# Reading an Interface: A Helical Binder on a Metallo-Endopeptidase

## The surface being covered

The binder covers a patch of mixed character. Exposed strands offer greasy side chains flanked by acidic ones, a neighbouring loop adds an aromatic residue and exposed backbone, and nearby helices contribute more acidic groups. The target is an ImmA/IrrE family metallo-endopeptidase from Lachnospiraceae, possibly one domain of a longer protein. The binder is a 66-residue minibinder that meets it with its second and third helices.

Target sequence: MFYLTDYEMLLDSADSQDVTVDETSHFCGTQIKGLYLDNHIALSKDLRSDTQKRCILAEELGHYHTTVGDIIDQSSDSNRKQELRARLWSYNKLIGLHGIISCHKAHYTTSYEMADYLGVTEEFLQEALQCYRSKYGICVQYDNYVIYFDPIVVLELI

Starting binder sequence: MSLLEQAIARFPSEDQRERLRKNVKRVKARYIGPGDTEEDVDKVVIDVARVYGKYNGVDVEDVINR

Backbone model:
């Protein structure tokens, strides 16, 4: 029986869409851990956990999914908006409002517990929650739940 | 001549050169901000050119290792 990690499943998803992934790239830039260029994703050889790789891969896949087929203004402002769209894609892919609800149902309430359950880094989770707070405001209703984003609290409505 | 223009010159087609310019601009918008130096910009150019060169079968190492 062949076990795939969450990261390996995401890699298989990229391959199925003809997006190549190179995990051996050498980056000298201060903060660069991954790049998406023309249906090719390069990940830093220095990423050490599948969890970190999964988060970085999802961010780069966000660029693939949000720029394919688009006719986009190439101004600096357009590039900033594109980066935000790509990041939101990755947050919804790995977490989403449903992911936050799942953490609540499983009784995971701390940042560490939620991130571990979702298979993401705590940094990625905190970035996603900030994005959702900016997008939805202080709270949002999803099905019979209300999600507050700062601090993260899920309340069930009857 | 800028590092970017030196790297671009290694690519044989105008389409590849134009795409490299666009990719560098996009990646700079992601990573470069106020207070970053010309050296920080050059590192981004190096990283993008290396990845783009590998993908297109173009060796840029003699340009970027100076």

The structures and the binding outcomes here are all computed estimates; nothing has been measured in the laboratory.

On the target, Leu35 and Leu37 form the greasy centre, with Asp22 and Asp38 nearby. Phe27 to Ile32 lie along the loop, and Glu59, Glu60 and Glu83 sit on helices. Each variant below is compared with the reference, meaning the best design so far. The starting binder is the first reference.

## Glu18Arg + Asn23His + Val51Thr + Lys54Arg

Q: Could you give me your best estimate of whether Glu18Arg + Asn23His + Val51Thr + Lys54Arg strengthens, weakens or preserves binding to the target?

A: It strengthens predicted binding, so all four substitutions enter the reference. Binder Asn23 only packs on target Leu37; His23 also hydrogen-bonds to Asp38. Arg54 keeps the salt bridge of Lys54 with target Asp22 and adds a hydrogen bond to Ser25. Thr51 still packs on Leu35 and Leu37 but leaves Ala42, and residue 18 has no steady contact either way. The added polar links probably help, though the four effects cannot be separated.

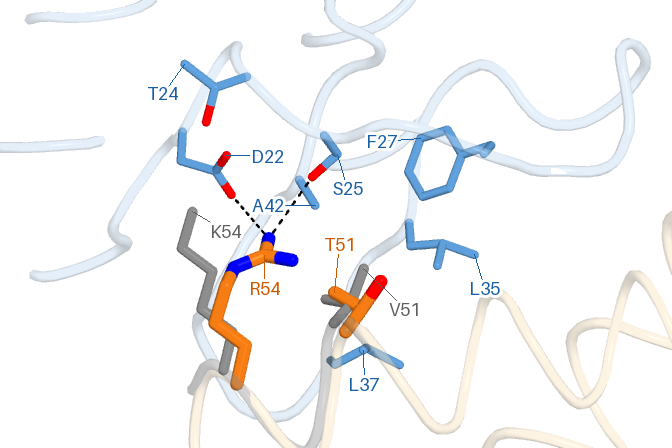
Close-up of Val51Thr and Lys54Arg, with old side chains gray, new ones orange and target residues, including Asp22, Ser25, Leu35 and Leu37, blue. Dashes in these pictures mark polar contacts in a single prediction; the description keeps to bonds found in a majority of the models.

## Arg26Leu + Arg30Met

Q: Is binding to the target worse or better with Arg26Leu + Arg30Met?

A: Neither; predicted binding is about unchanged, and the reference stays. Binder Arg26 hydrogen-bonds to the backbone of target Tyr36, while Arg30 forms salt bridges with Glu59, Glu60 and Glu83. Leu26 packs on Asn79 instead, and Met30 on His63 and Glu83. The new packing may offset the lost charge pairing, and Met30 also removes a positive charge close to target Arg87.

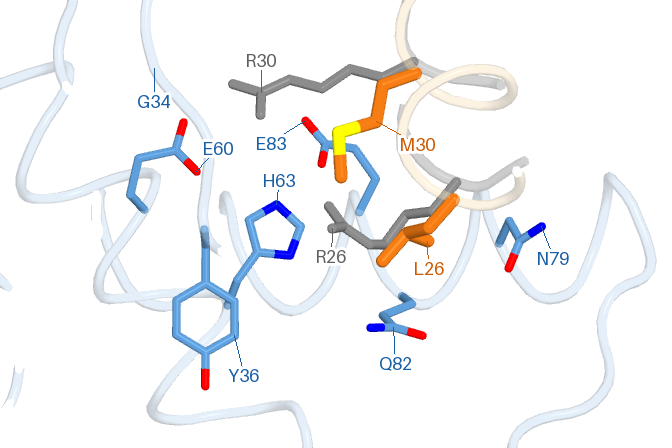
Close-up of Arg26Leu and Arg30Met beside target Tyr36, Glu60, His63, Asn79 and Glu83.

## Arg26Phe + Arg30Lys + Asp47Ile + Val48Trp

Q: Should I expect Arg26Phe + Arg30Lys + Asp47Ile + Val48Trp to leave binding to the target intact, or change it?

A: Change it, much for the worse, by this prediction; the reference stands. In the reference, binder Asp47 packs along the target's Phe27, Cys28 and Ile32 and hydrogen-bonds to loop backbone, while Val48 packs on Leu35. The variant gives no reliable binding arrangement, so its new contacts cannot be read. Bulky Trp48 may be too large for the space valine fills, but any of the four could be responsible.

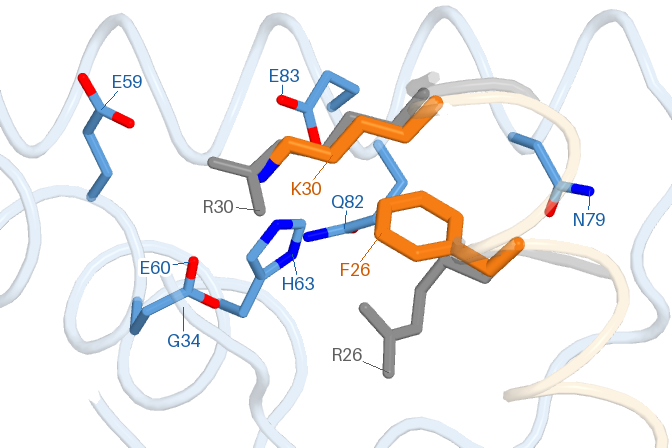
Close-up of Arg26Phe and Arg30Lys beside target Glu59, Glu60, His63, Asn79 and Glu83.

## His23Asn + Tyr31Asn + Asp47Glu + Arg50Gln

Q: Could I trouble you to assess whether His23Asn + Tyr31Asn + Asp47Glu + Arg50Gln turns this binder into a better or a worse binder?

A: A far worse binder, according to the prediction, so none of it is kept. Asn23 loses the hydrogen bond to target Asp38. Tyr31 packs on Gln31 and Ile32, but Asn31 reaches only Ile32. Glu47 keeps Phe27 and gives up Cys28, Ile32 and the backbone hydrogen bonds, while position 50 contributes little before or after. Asparagine's small, polar side chain probably fills the Tyr31 site poorly, though its share of the loss is unknown.

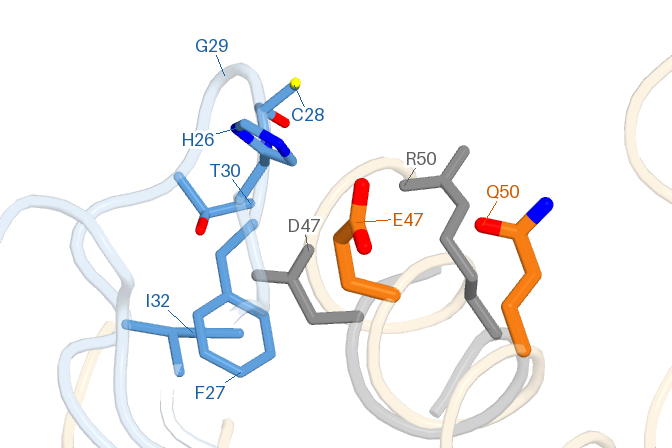
Close-up of Asp47Glu and Arg50Gln beside target His26, Phe27, Cys28, Gly29 and Ile32.

## Tyr52Lys + Tyr55Leu

Q: Would the Tyr52Lys + Tyr55Leu variant bind the target less well than the running best?

A: Yes, far less well, as modelled, and the reference is unchanged. Binder Tyr52 packs on target Leu37 and hydrogen-bonds to Asp38; Tyr55 packs on Leu37 and His40 and hydrogen-bonds to Asp22. Lys52 and Leu55 still touch this strand region, but both hydrogen bonds vanish and the binder settles differently. Leucine cannot replace the polar link of Tyr55, which may be part of the problem.

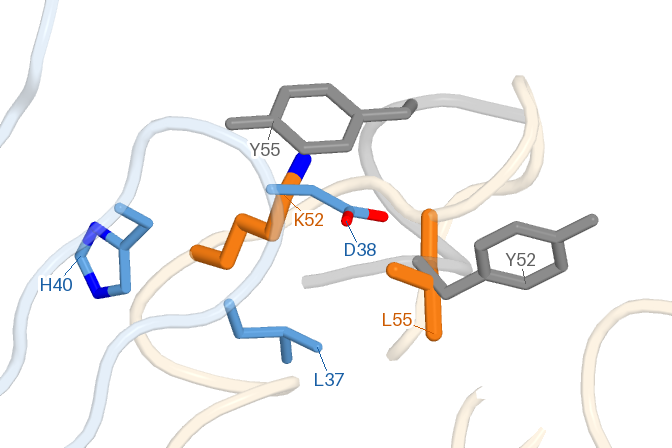
Close-up of Tyr52Lys and Tyr55Leu beside target Leu37, Asp38 and His40, with the old binder laid onto the new pose.

## Arg54Tyr + Tyr55Trp

Q: Does Arg54Tyr + Tyr55Trp hurt the binder's binding?

A: Yes, it is predicted to hurt binding, and the reference remains. Arg54 gives up its salt bridge with target Asp22 and its hydrogen bond to Ser25; Tyr54 only grazes Asp22. Trp55 packs on Asp22 and His40 but loses Leu37 and the hydrogen bond Tyr55 makes to Asp22. A larger aromatic ring apparently does not make up for the missing polar contacts, though the two substitutions are not separated.

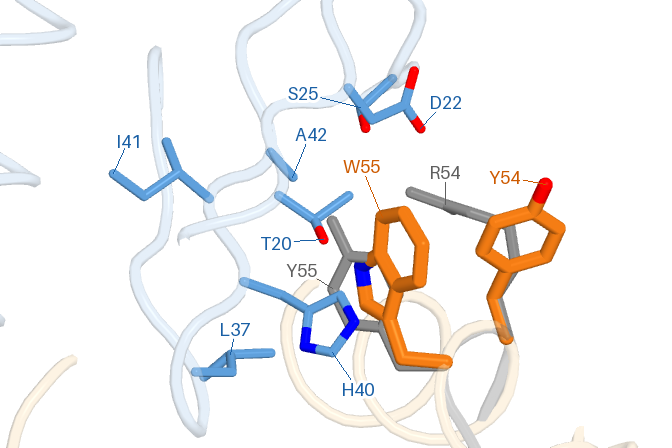
Close-up of Arg54Tyr and Tyr55Trp beside target Asp22, Ser25, Leu37 and His40.

## Lys25Arg + Arg26His + Ala29Leu + Arg54His

Q: Could you give me your best estimate of whether Lys25Arg + Arg26His + Ala29Leu + Arg54His strengthens, weakens or preserves binding to the target?

A: It roughly preserves binding, by this prediction, and the reference is not replaced. His54 loses steady contact with the target, including the salt bridge to Asp22. Elsewhere, Arg25 packs on Gln74 and hydrogen-bonds to its backbone, His26 packs on Ile71 and Asn79 and hydrogen-bonds to Asn79, and Leu29 packs on Asn79. These gains on the target's helical side may compensate for the loss at position 54.

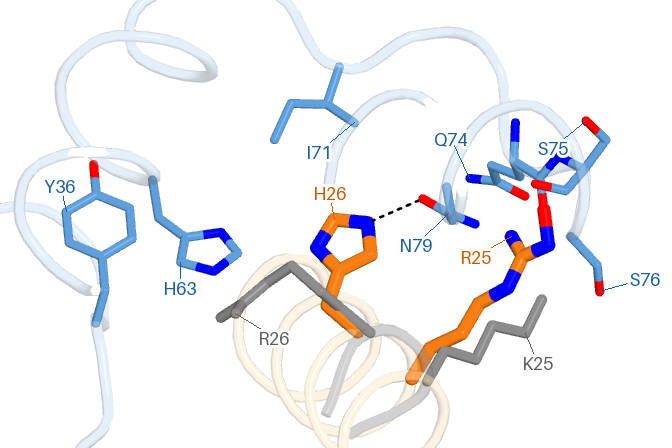
Close-up of Lys25Arg and Arg26His beside target Tyr36, His63, Ile71, Gln74 and Asn79.

## Lys25Gln + Tyr31Leu + Lys43Met + Tyr52Arg

Q: Is binding to the target worse or better with Lys25Gln + Tyr31Leu + Lys43Met + Tyr52Arg?

A: Much worse, by prediction, so the reference holds. It relies on binder Tyr31 against target Gln31 and Ile32, Lys43 against Cys28 and Gly29, and Tyr52 against Leu37 and Asp38. The variant has no dependable modelled arrangement, leaving the replacement contacts unknown. Leucine is greasy but lacks tyrosine's aromatic ring, which may matter at position 31; the other substitutions could contribute as much.

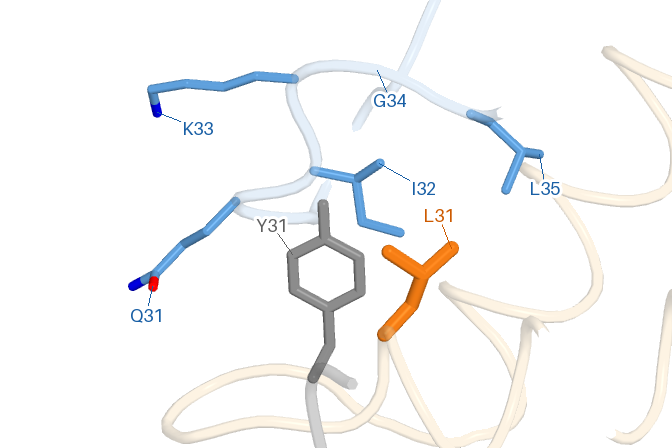
Close-up of Tyr31Leu beside target Gln31, Ile32, Lys33, Gly34 and Leu35.

## Arg26Lys + Val48Ile + Arg54Thr + Tyr55Leu

Q: Should I expect Arg26Lys + Val48Ile + Arg54Thr + Tyr55Leu to leave binding to the target intact, or change it?

A: Change it, for the worse, the prediction says; the reference is kept. Lys26 loses the hydrogen bond to the backbone of target Tyr36, and Ile48 makes only light contact with Leu35 and Leu37. Thr54 has no steady contact, while Leu55 keeps His40 but not Leu37 or the hydrogen bond to Asp22. Uncharged Thr54 cannot form arginine's salt bridge, one plausible contributor among several losses.

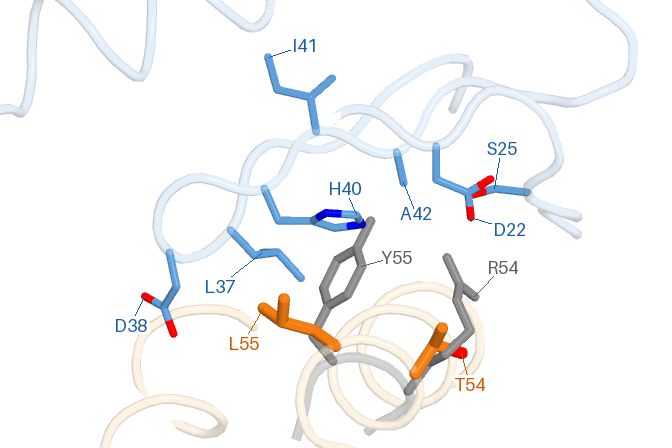
Close-up of Arg54Thr and Tyr55Leu beside target Asp22, Ser25, Leu37, Asp38 and His40.

## Lys25Thr + Ala29Ser + Asp47Glu + Tyr52Ala

Q: Could I trouble you to assess whether Lys25Thr + Ala29Ser + Asp47Glu + Tyr52Ala turns this binder into a better or a worse binder?

A: Neither; it stays comparable in predicted binding, and the reference carries on. Ala52 loses the hydrogen bond to target Asp38 and most of the packing on Leu37. Glu47 retains Phe27 but not the other loop contacts of Asp47. Meanwhile, binder Arg26 packs on His63, Val27 on Ile32, and Tyr31 hydrogen-bonds to the backbone of Lys33. Those gains may balance the smaller side chain at position 52.

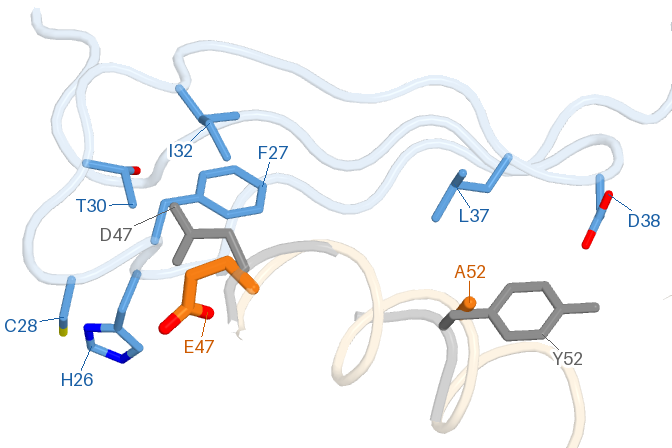
Close-up of Asp47Glu and Tyr52Ala beside target Phe27, Cys28, Ile32, Leu37 and Asp38.

## Arg19Gln + His23Leu + Arg50Tyr + Arg54Gly

Q: Would the Arg19Gln + His23Leu + Arg50Tyr + Arg54Gly variant bind the target less well than the running best?

A: Yes, far less well, by the computed estimate, so the reference survives. Binder Arg19 has a salt bridge with target Asp38, which Gln19 merely grazes. Leu23 packs on Leu35 and Leu37 but loses histidine's hydrogen bond to Asp38. Tyr50 finds no steady contact, nor does Gly54, which abandons Asp22 and Ser25. Leucine's inability to hydrogen-bond with Asp38 may contribute, but the substitutions come together.

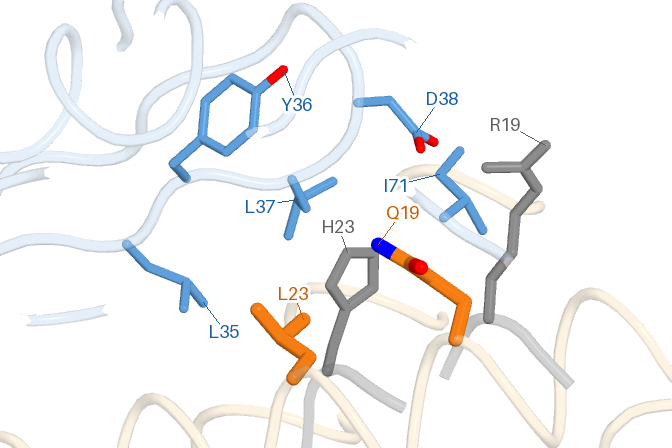
Close-up of Arg19Gln and His23Leu beside target Leu35, Tyr36, Leu37 and Asp38.

## Tyr31Gly + Tyr52Lys + Arg54Lys + Tyr55Trp

Q: Does Tyr31Gly + Tyr52Lys + Arg54Lys + Tyr55Trp hurt the binder's binding?

A: Yes, predicted binding suffers, and the reference stays put. Gly31 leaves target Gln31 and Ile32 without their tyrosine partner. Lys52 packs on His40, Trp55 on Asp38, and Lys54 has no steady contact, so the links to Asp22 are gone. The binder also shifts on the surface. With no side chain beyond hydrogen, Gly31 cannot supply the lost packing, a likely but not isolated weakness.

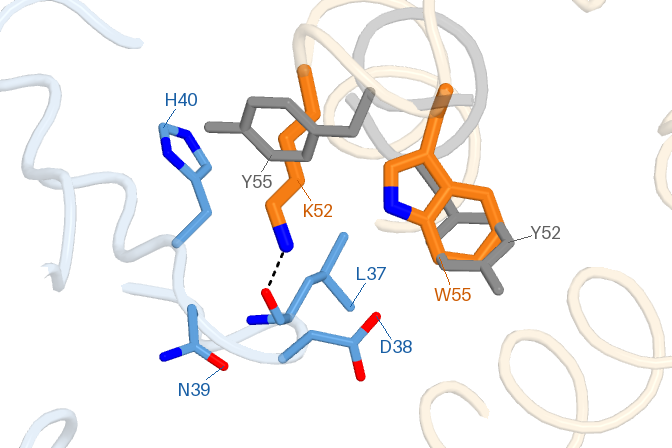
Close-up of Tyr52Lys and Tyr55Trp beside target Leu37, Asp38, Asn39 and His40, with the old binder laid onto the new pose.

## Arg19Gln + Arg26His + Asp47Asn + Arg50Asn

Q: Could you give me your best estimate of whether Arg19Gln + Arg26His + Asp47Asn + Arg50Asn strengthens, weakens or preserves binding to the target?

A: It preserves predicted binding, near enough, and the reference does not change. Gln19 trades the salt bridge with target Asp38 for a hydrogen bond. His26 swaps the Tyr36 backbone for a hydrogen bond to His63. Asn47 still packs on Phe27, Cys28 and Ile32 and hydrogen-bonds to the backbone of Cys28, though no longer Gly29. Asn50 has no steady contact. The polar replacements probably retain enough of the original interactions.

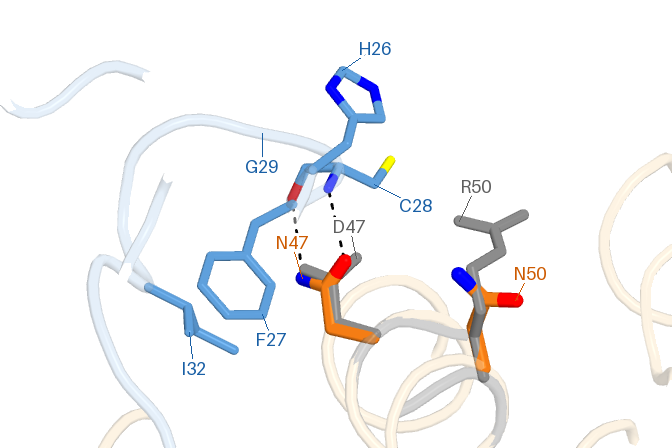
Close-up of Asp47Asn and Arg50Asn beside target Phe27, Cys28, Gly29 and Ile32.

## Arg19Pro + Tyr52Ile

Q: Is binding to the target worse or better with Arg19Pro + Tyr52Ile?

A: Worse, in the prediction, so both substitutions are dropped. Pro19 loses the salt bridge with target Asp38, and Ile52 loses the hydrogen bond to that same residue while only brushing Leu37. Packing by binder Val48, Thr51 and Tyr55 on the leucine strand also thins. Proline often disturbs helices, so Pro19 may unsettle the second helix, but the variant does not isolate that effect.

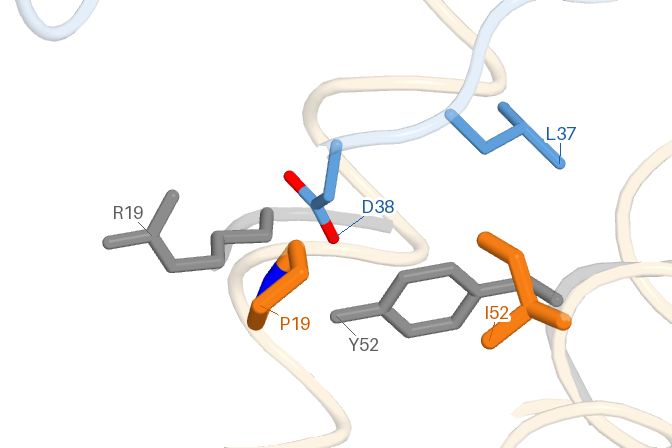
Close-up of Arg19Pro and Tyr52Ile beside target Leu37 and Asp38.

## Lys25Asn + Asp47Glu

Q: Should I expect Lys25Asn + Asp47Glu to leave binding to the target intact, or change it?

A: Change it, for the better, as predicted; both substitutions join the reference. Asn25 only lightly touches target Gln74 and Asn79. Glu47 keeps Phe27 but loses Cys28, Ile32 and the backbone hydrogen bonds, and packing on Cys28 by binder Lys43 and Ile46 disappears. Elsewhere, His23 gains a hydrogen bond to the backbone of Asp38, Tyr52 packs on Asp38, and Ala29 packs on Asn79. With contacts both lost and gained, the interface does not clearly explain the improvement.

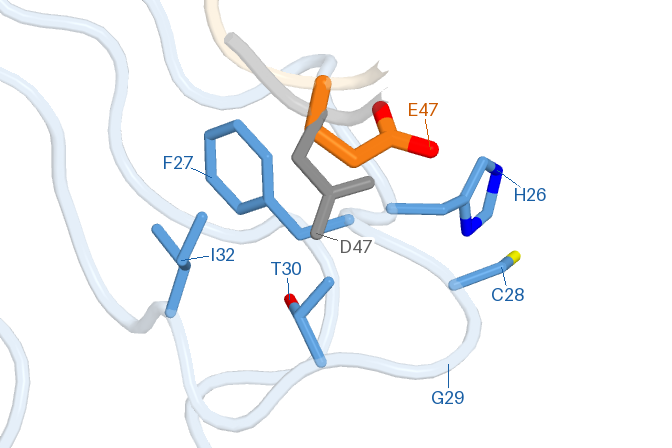
Close-up of Asp47Glu beside target Phe27, Cys28, Gly29, Thr30 and Ile32.

## Ala7Leu + Lys43Ala

Q: Could I trouble you to assess whether Ala7Leu + Lys43Ala turns this binder into a better or a worse binder?

A: Neither; predicted binding is comparable, and the reference persists. Residue 7, on the first helix, has no steady target contact as alanine or leucine. Lys43 packs on target Gly29, whereas the shorter Ala43 only skims Gly29 and Thr30. The lysine contact is probably too minor for its loss to weigh heavily.

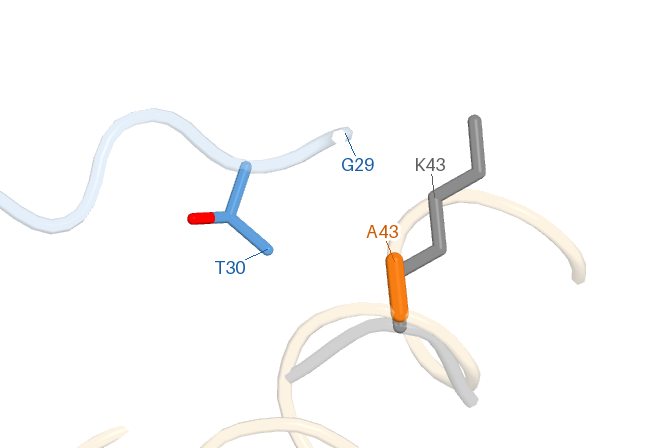
Close-up of Lys43Ala beside target Gly29 and Thr30.

## Arg26Lys + Thr51His + Tyr52Trp + Tyr55Lys

Q: Would the Arg26Lys + Thr51His + Tyr52Trp + Tyr55Lys variant bind the target less well than the running best?

A: Yes, far less well, on this prediction, and the reference is retained. Lys26 moves from target Tyr36 and His63 to Gln82. His51 packs on Phe27 and Leu35 but leaves Leu37. Trp52 keeps its packing without the hydrogen bond to Asp38, and Lys55 turns from Asp22 and His40 towards Asp38. Arg54, though unchanged, loses its salt bridge with Asp22. Bulkier His51 may disturb the strand packing, but the combined changes hide its share.

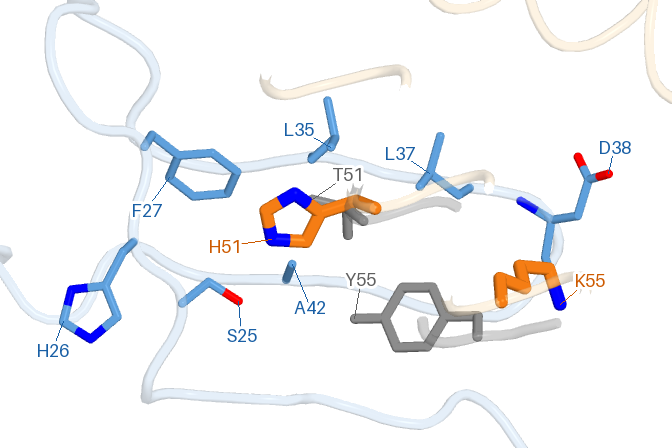
Close-up of Thr51His and Tyr55Lys beside target Phe27, Leu35, Leu37, Asp38 and Ala42.

## Arg19Glu + Ala29Val + Lys43Arg + Glu47Leu

Q: Does Arg19Glu + Ala29Val + Lys43Arg + Glu47Leu hurt the binder's binding?

A: Yes, it hurts predicted binding badly, so the reference is left as it is. Glu19 places a negative charge near target Asp38, where Arg19 has a salt bridge. Val29 packs on Asn79 and Arg80, Arg43 on Thr30, and Leu47 on Phe27 and Thr30. Packing therefore persists, and repulsion between Glu19 and Asp38 is a plausible cause, though not a proven one.

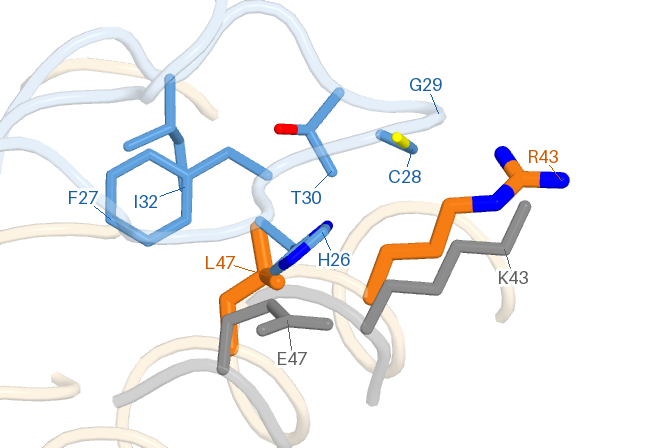
Close-up of Lys43Arg and Glu47Leu beside target Phe27, Cys28, Gly29, Thr30 and Ile32.

## The best design

The best predicted design is the reference established by Lys25Asn + Asp47Glu, which also carries Glu18Arg, Asn23His, Val51Thr and Lys54Arg.

Final binder sequence: MSLLEQAIARFPSEDQRRRLRKHVNRVKARYIGPGDTEEDVDKVVIEVARTYGRYNGVDVEDVINR

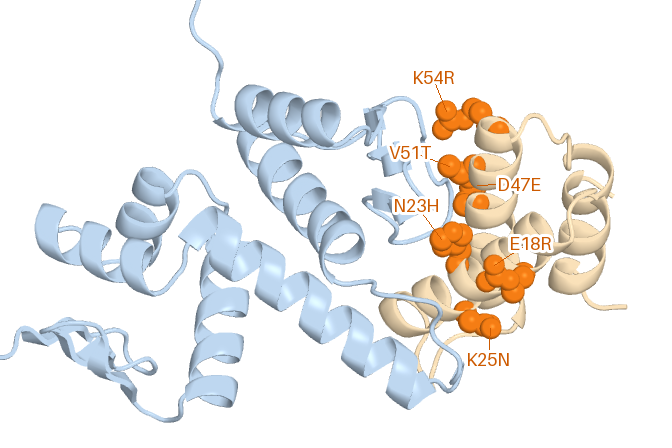
The whole final complex, with the target pale blue, the binder pale orange and the side chains that differ from the start shown as orange spheres.

## What this target wants from a binder

The predictions favor a greasy and aromatic core edged with positive charge. Binder Val48 and Thr51 pack against target Leu35, and Thr51 also reaches Leu37. Larger replacements at either position appear only in losing variants, always in company, so modest size looks prudent.

Tyr55 has the most consistent case: leucine, tryptophan and lysine all accompany losses, and each lacks its hydrogen bond to target Asp22. Tyr31 is similar, with asparagine, leucine and glycine all in losing variants. Keep an aromatic residue there, facing Gln31 and Ile32. Tyr52 is more forgiving, since alanine appears in a variant that holds level.

Near Asp38, the predictions favor His23 and a positive or polar residue at 19. Glutamine at 19 has mixed results; proline and glutamate appear only in losses. Arg54 suits Asp22, although histidine can be tolerated in one combination. Arg30 suits the glutamates, yet the paired change to Leu26 and Met30 also holds level, so that charge is not strictly required.

At 47, facing the loop, polar aspartate, asparagine and glutamate can all work, while isoleucine and leucine appear only in heavy losses. Avoid negative charge beside Asp38, oversized groups against the leucine strand and loss of the key tyrosines. Because most substitutions are tested together, these remain leanings rather than rules.